The target is a tail assembly chaperone.

Target sequence: MKPSDFFTRAKANEGERMPLSLPDGAPTDEWLLIRGVDSDEFRHAMDDFRRELLVLASVKDEAERAEKTEAARLKLNAALVIGWSFEVEFAEAALLEFLRESPYITAEVDRFASDRRRFFGKRSTGSPTD

Starting binder sequence: MNFSLQEVVDLLVKAQELLYEFQEALEDGDEEKLEEIAEEIADIAEALSDDDPSFYDLFKEINDAMDDGDYEKVYELLPELIEKIPQ

Predicted starting complex, target first:
């Protein structure tokens, strides 16, 4: 084996397709393209999230602080998504609405992007087709 | 076992709320509240120290500052918790 067989960052930057199911479990042909948590873009998004939390700690109104913190959490989750299969333009506003209105998918994105077994250097052997 | 992304985010949000509460207690001069919050922060750092020994150093720094009554030092240490919590 080579050291590069253990590398996760390059694969995390490229992303992997996460197939989507309806809430009842029925499969679909739709997918999200998900980057891994070791990706450069997500690490930057996480740093931005930490800085935003520090800024929000000075917001005295509890309801405002909670609302803006939840918006920041959603934006952090959105940073995991590079693209999608939908015949609708992939844009930040549309993505945020999708994740906000589909909490089971937002949770699945979290789990998928965190699973480093999906994001390492074994692509050259036994990899399934798209 | 490592934390999931959601668990990390929940800890960060908790730490932010504790930072807010500590600032309020400092402004009010509420030493009882300051001690309660510092204990919660130290407990988070201690729990994380199983995965990263640098959190044990932070835990000790917080407790040492509390023993000295140096609440401004504790306040300076809180952002470090937010910056150090891994994903």

All structures and outcomes here are computed predictions, untested by experiment.

What happens if the starting binder, our first reference, takes V to T at position 9, D to T at position 10 and Q to I at position 16?

Prediction: The design ranks far lower. On the binder's first helix, T10 replaces a salt bridge to target R73 with a hydrogen bond, and T9 also hydrogen-bonds to that arginine instead of packing against it. Binder I16 still meets target L53 and A57 but cannot make glutamine's hydrogen bond to T69. Any of these changes could contribute.

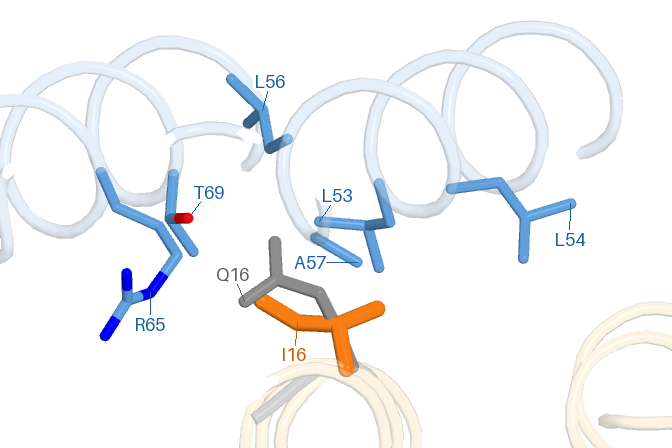
Q to I at position 16, with the old side chain gray, the new one orange, and target residues including L53, A57 and T69 blue. Only one of the repeated predictions is pictured each time, with dashes for its possible hydrogen bonds; the text counts only contacts that most of the models share.

How does the binder fare with L to V at position 12, Q to S at position 23 and I to K at position 82?

Prediction: This is a large predicted loss. In the reference, binder L12 rests against target F49 and R50, and binder I82 against R50 and L54. A shorter side chain and a positive charge near arginine could both hurt, but the variant cannot be placed reliably, so its contacts are unknown.

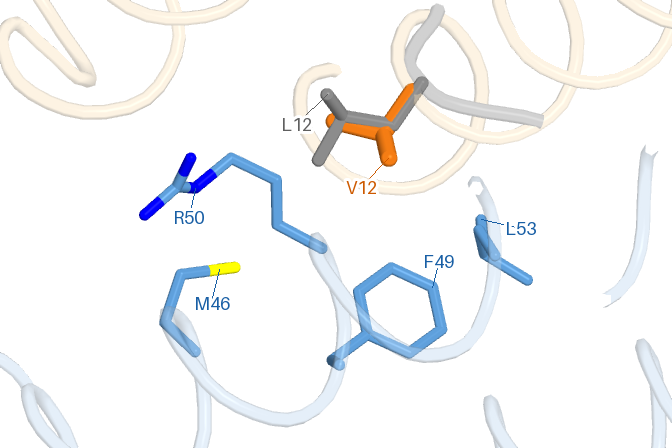
L to V at position 12, near target F49 and R50.

What about Q to Y at position 6, V to D at position 9 and Y to D at position 20?

Prediction: The edits are predicted to impair binding severely. How this variant docks is uncertain. Binder V9 had covered target F49, and binder Y20 had lain against target A57, K60 and R65, so short, charged aspartates may be poor substitutes for that packing.

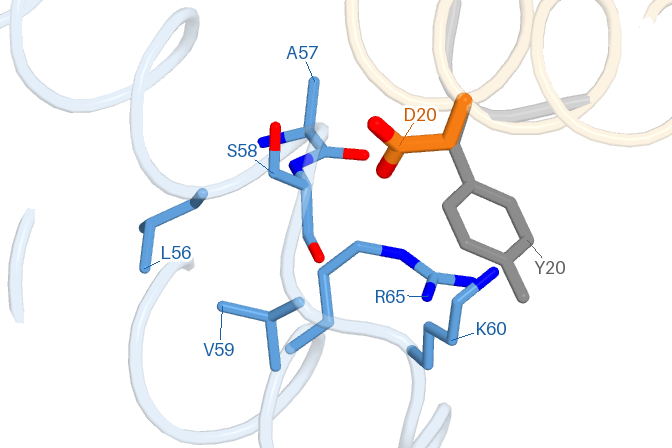
Y to D at position 20, overlaid on the reference pose beside target A57, K60 and R65.

What follows from V to K at position 9, I to V at position 82 and I to F at position 85?

Prediction: The ranking hardly moves, and the reference stays. Binder K9 leaves target F49 and R73 but reaches L76, hydrogen-bonds to N77 and forms a salt bridge with D110, perhaps an even trade. Binder V82 retains its packing, and F85 keeps a backbone hydrogen bond to target R50.

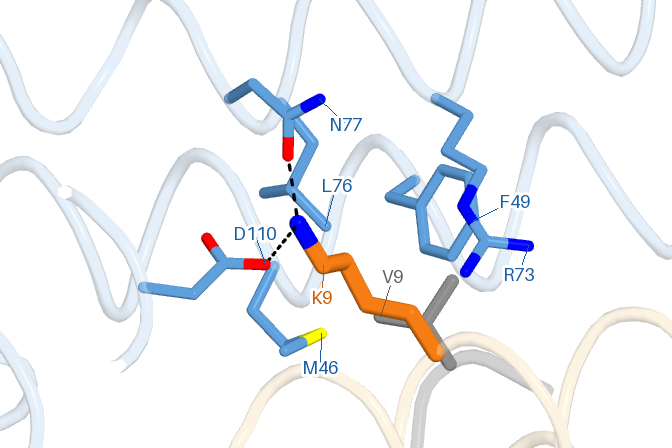
V to K at position 9, among target F49, L76, N77 and D110.

Where does a trial of V to A at position 13, Q to F at position 16 and E to R at position 27 land?

Prediction: It ranks much lower. Binder A13 loses valine's packing against target T69 and R73, while binder F16 meets target L53 and L54 but abandons A57 and T69. Binder R27 turns a salt bridge with target K60 into a likely repulsion.

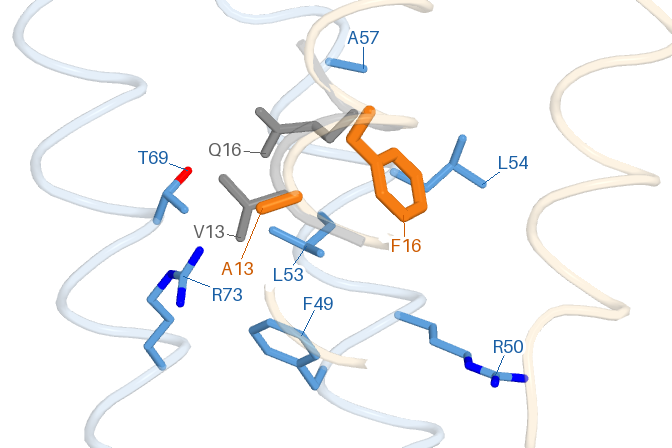
Q to F at position 16 and V to A at position 13, with target L53, L54, T69 and R73.

What is the effect of L to D at position 5, V to I at position 9 and Q to I at position 23?

Prediction: Together they are predicted to diminish binding sharply. Binder L5 had nestled against target F42 and D110, whereas D5 meets only target V37. Binder I9 extends its reach to target M46 and L76, but that may not offset placing an acid near an aromatic ring and another acid.

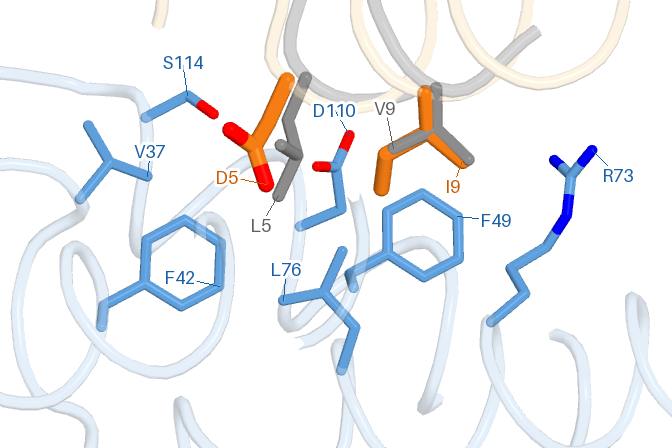
L to D at position 5 and V to I at position 9, with target V37, F42, F49 and D110.

How do V to I at position 13, Y to H at position 20 and E to L at position 83 compare with the reference?

Prediction: The design ranks higher and becomes the reference, carrying all three edits forward. Binder I13 now reaches the hydrophobic target residues F49 and L53. Binder H20 trades tyrosine's hydrogen bond to the target's K60 backbone for bonds to the A57 backbone and R65. On the binder's fourth helix, L83 settles against target L54 and bonds through its backbone to R50. The credit may be shared.

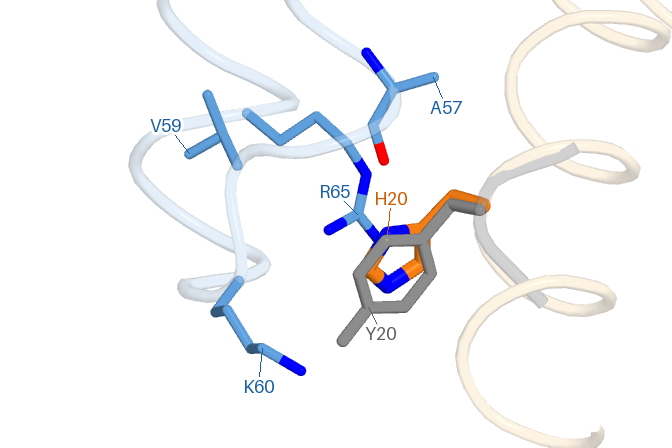
Y to H at position 20, beside target A57, K60 and R65.

What if this reference takes L to E at position 12, Q to D at position 16 and Q to R at position 23?

Prediction: The combination is predicted to be harmful. Binder E12 gains a salt bridge to target R50 but gives up F49, and binder D16 loses the hydrogen bond to target T69. Binder R23 only grazes the surface. The new charge pair apparently cannot repay the losses.

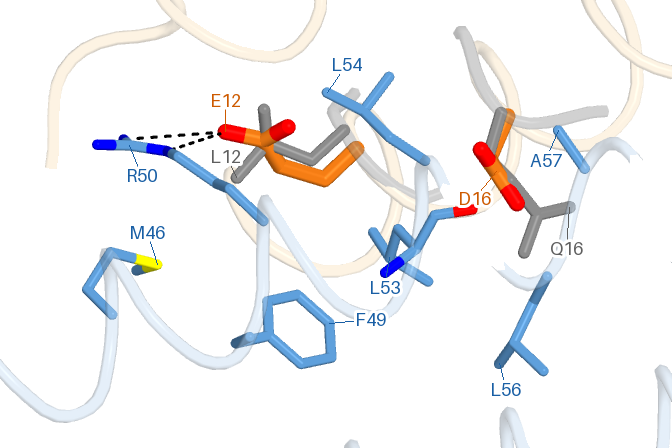
Q to D at position 16 and L to E at position 12, with target F49, R50 and L53.

And L to Q at position 5, Q to V at position 16 and Q to R at position 23?

Prediction: The result is a predicted loss. Binder Q5 still lies against target V37 and F42, though a polar amide probably suits them less than leucine does. Binder V16 cannot hydrogen-bond to target T69, and binder R23 finds no lasting partner.

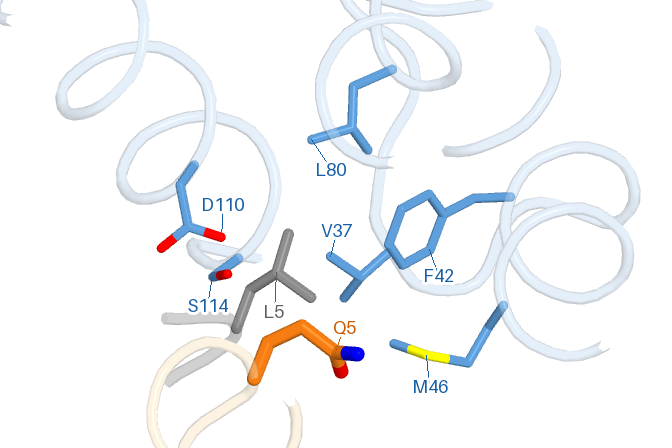
L to Q at position 5, near target V37, F42 and M46.

What comes of D to E at position 10, Q to M at position 16 and M to K at position 66?

Prediction: These edits are predicted to boost binding, and all enter the new reference. Binder M16 gives up a hydrogen bond but adds packing against target L56, R65 and T69 to that against L53 and A57. Binder E10 preserves the salt bridge to target R73, binder E17 gains one to target R65, and binder K66 stays off the interface. Methionine's flexible reach is a plausible cause, though it is not tested alone.

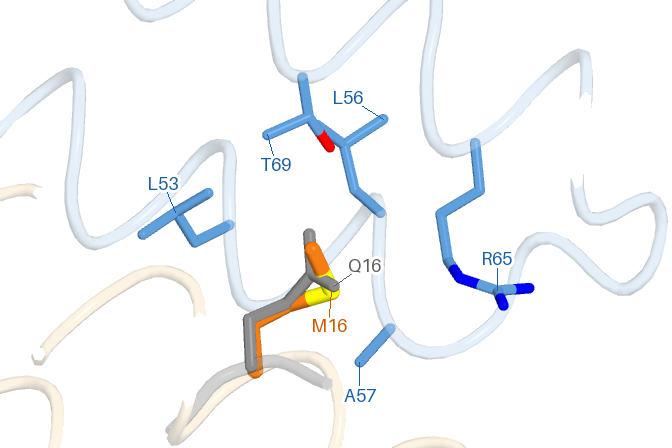
Q to M at position 16, among target L53, L56, A57, R65 and T69.

How does the design respond to Q to N at position 6, I to A at position 13 and I to V at position 82?

Prediction: It ranks lower. Binder A13 only brushes target L53, where isoleucine had engaged F49, L53 and T69, suggesting that this site needs bulk. Binder N6 also loses a backbone hydrogen bond to target D110, while binder V82 stays against target L54.

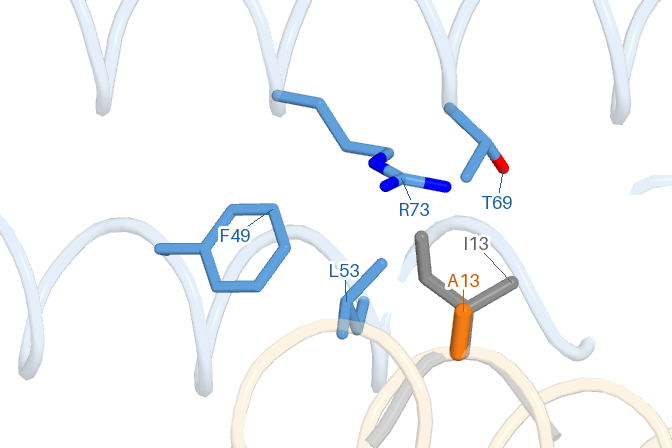
I to A at position 13, facing target F49, L53 and T69.

What do L to I at position 12, D to A at position 28 and L to A at position 34 do?

Prediction: They are predicted to be harmless, with no clear gain, so the reference stands. Binder I12 meets target F49 and R50 as leucine does, and the other two positions make no persistent contact before or after.

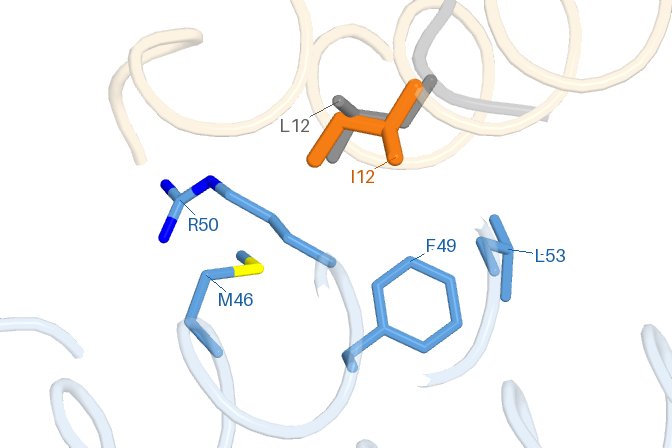
L to I at position 12, beside target F49 and R50.

What happens with E to K at position 10, E to A at position 17 and L to A at position 19?

Prediction: This set is predicted to impair binding. The salt bridges from binder E10 to target R73 and from binder E17 to target R65 both vanish, and binder A19 scarcely reaches target A57. The trial does not separate the lost charge pairs from the lost packing.

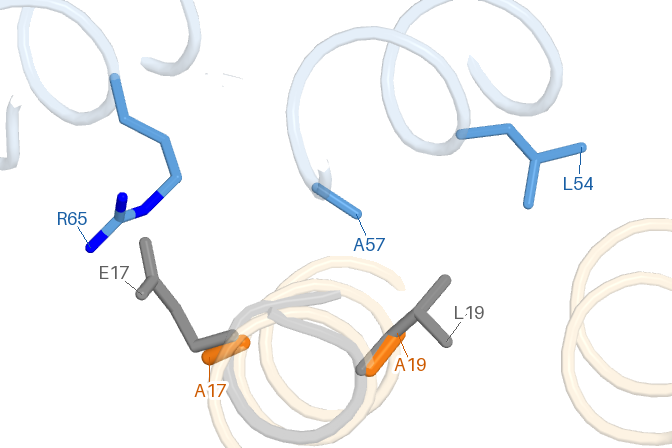
L to A at position 19 and E to A at position 17, with target L54, A57 and R65.

How about L to Y at position 12, I to Y at position 85 and P to W at position 86?

Prediction: The design ranks about level with the reference, which is retained. Binder Y12 exchanges target F49 for M46 while staying on R50. In the binder's tail, Y85 switches from target R50 to R43, and W86 loses proline's contact with target M46. Gains and losses seem to cancel.

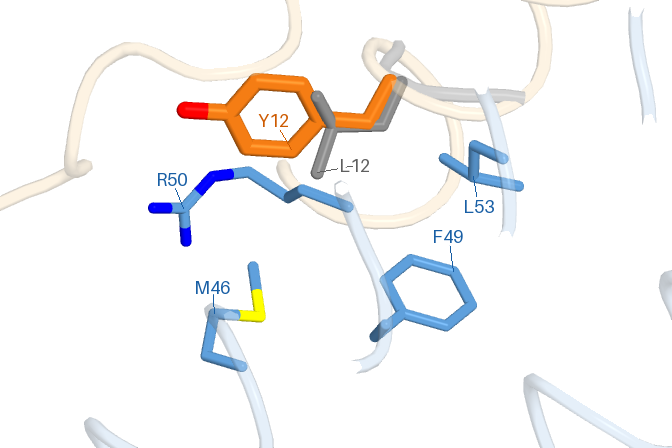
L to Y at position 12, near target M46, F49 and R50.

Where do E to R at position 10, M to F at position 16 and P to W at position 86 lead?

Prediction: A large predicted loss follows. Binder R10 forfeits the salt bridge to target R73, while binder W86 stays against target M46. Binder F16 again meets only target L53 and L54, and binder I82 and L83 lose their hold on L54. The rigid ring may be crowding out the fourth helix.

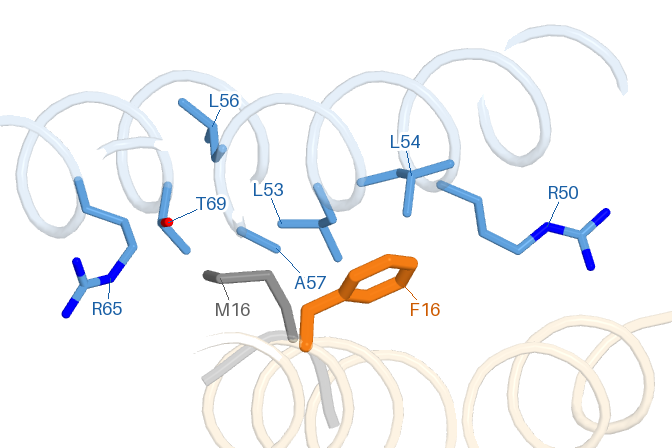
M to F at position 16, with target L53, L54, L56 and T69.

What results from Q to S at position 6, M to K at position 16 and P to I at position 79?

Prediction: Predicted binding is essentially unchanged, and the edits are not kept. Binder K16 lies along target L53 and A57 and hydrogen-bonds to T69, so its long chain may stand in for methionine despite the nearby positive charge of target R65. Binder I79 keeps contact with target L54, while binder S6 loses the backbone bond to target D110.

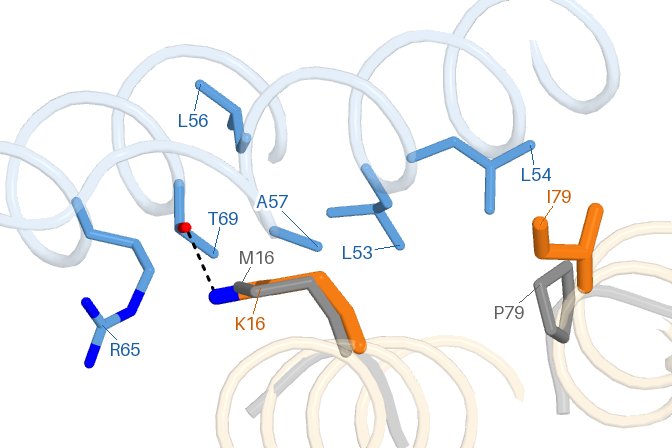
M to K at position 16 and P to I at position 79, with target L53, L54, R65 and T69.

The best design overall ranks far higher than the start and carries E10, I13, M16, H20, K66 and L83. Its interface is modelled with confidence.

Final binder sequence: MNFSLQEVVELLIKAMELLHEFQEALEDGDEEKLEEIAEEIADIAEALSDDDPSFYDLFKEINDAKDDGDYEKVYELLPELILKIPQ

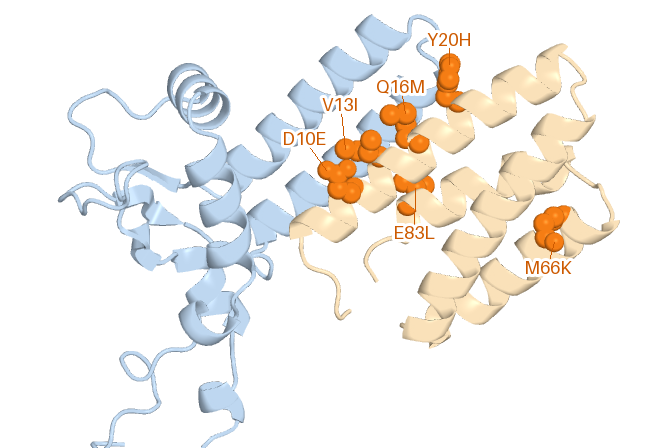
The whole final complex, with the target pale blue, the binder pale orange and the side chains that differ from the start as orange spheres.

The predictions favor a binder whose first helix lays hydrophobic side chains along target F42, F49, L53 and A57, although each preference is inferred from grouped edits. On the binder, that means leucine at position 5, isoleucine at 13, a sizeable uncharged residue at 12 and a long, flexible one at 16, such as methionine or lysine. Position 9 accepts valine, or a lysine that reaches target D110.

Around this core, the predictions favor acids at binder positions 10, 17 and 27, facing target R73, R65 and K60, with leucine at 19 and a hydrogen-bonding histidine at 20. Nonpolar residues at binder positions 79, 82 and 83 cover target L54. They disfavor polar replacements at binder position 5, alanine at 13, short, branched or aromatic side chains at 16, and positive charges at 10 or 27.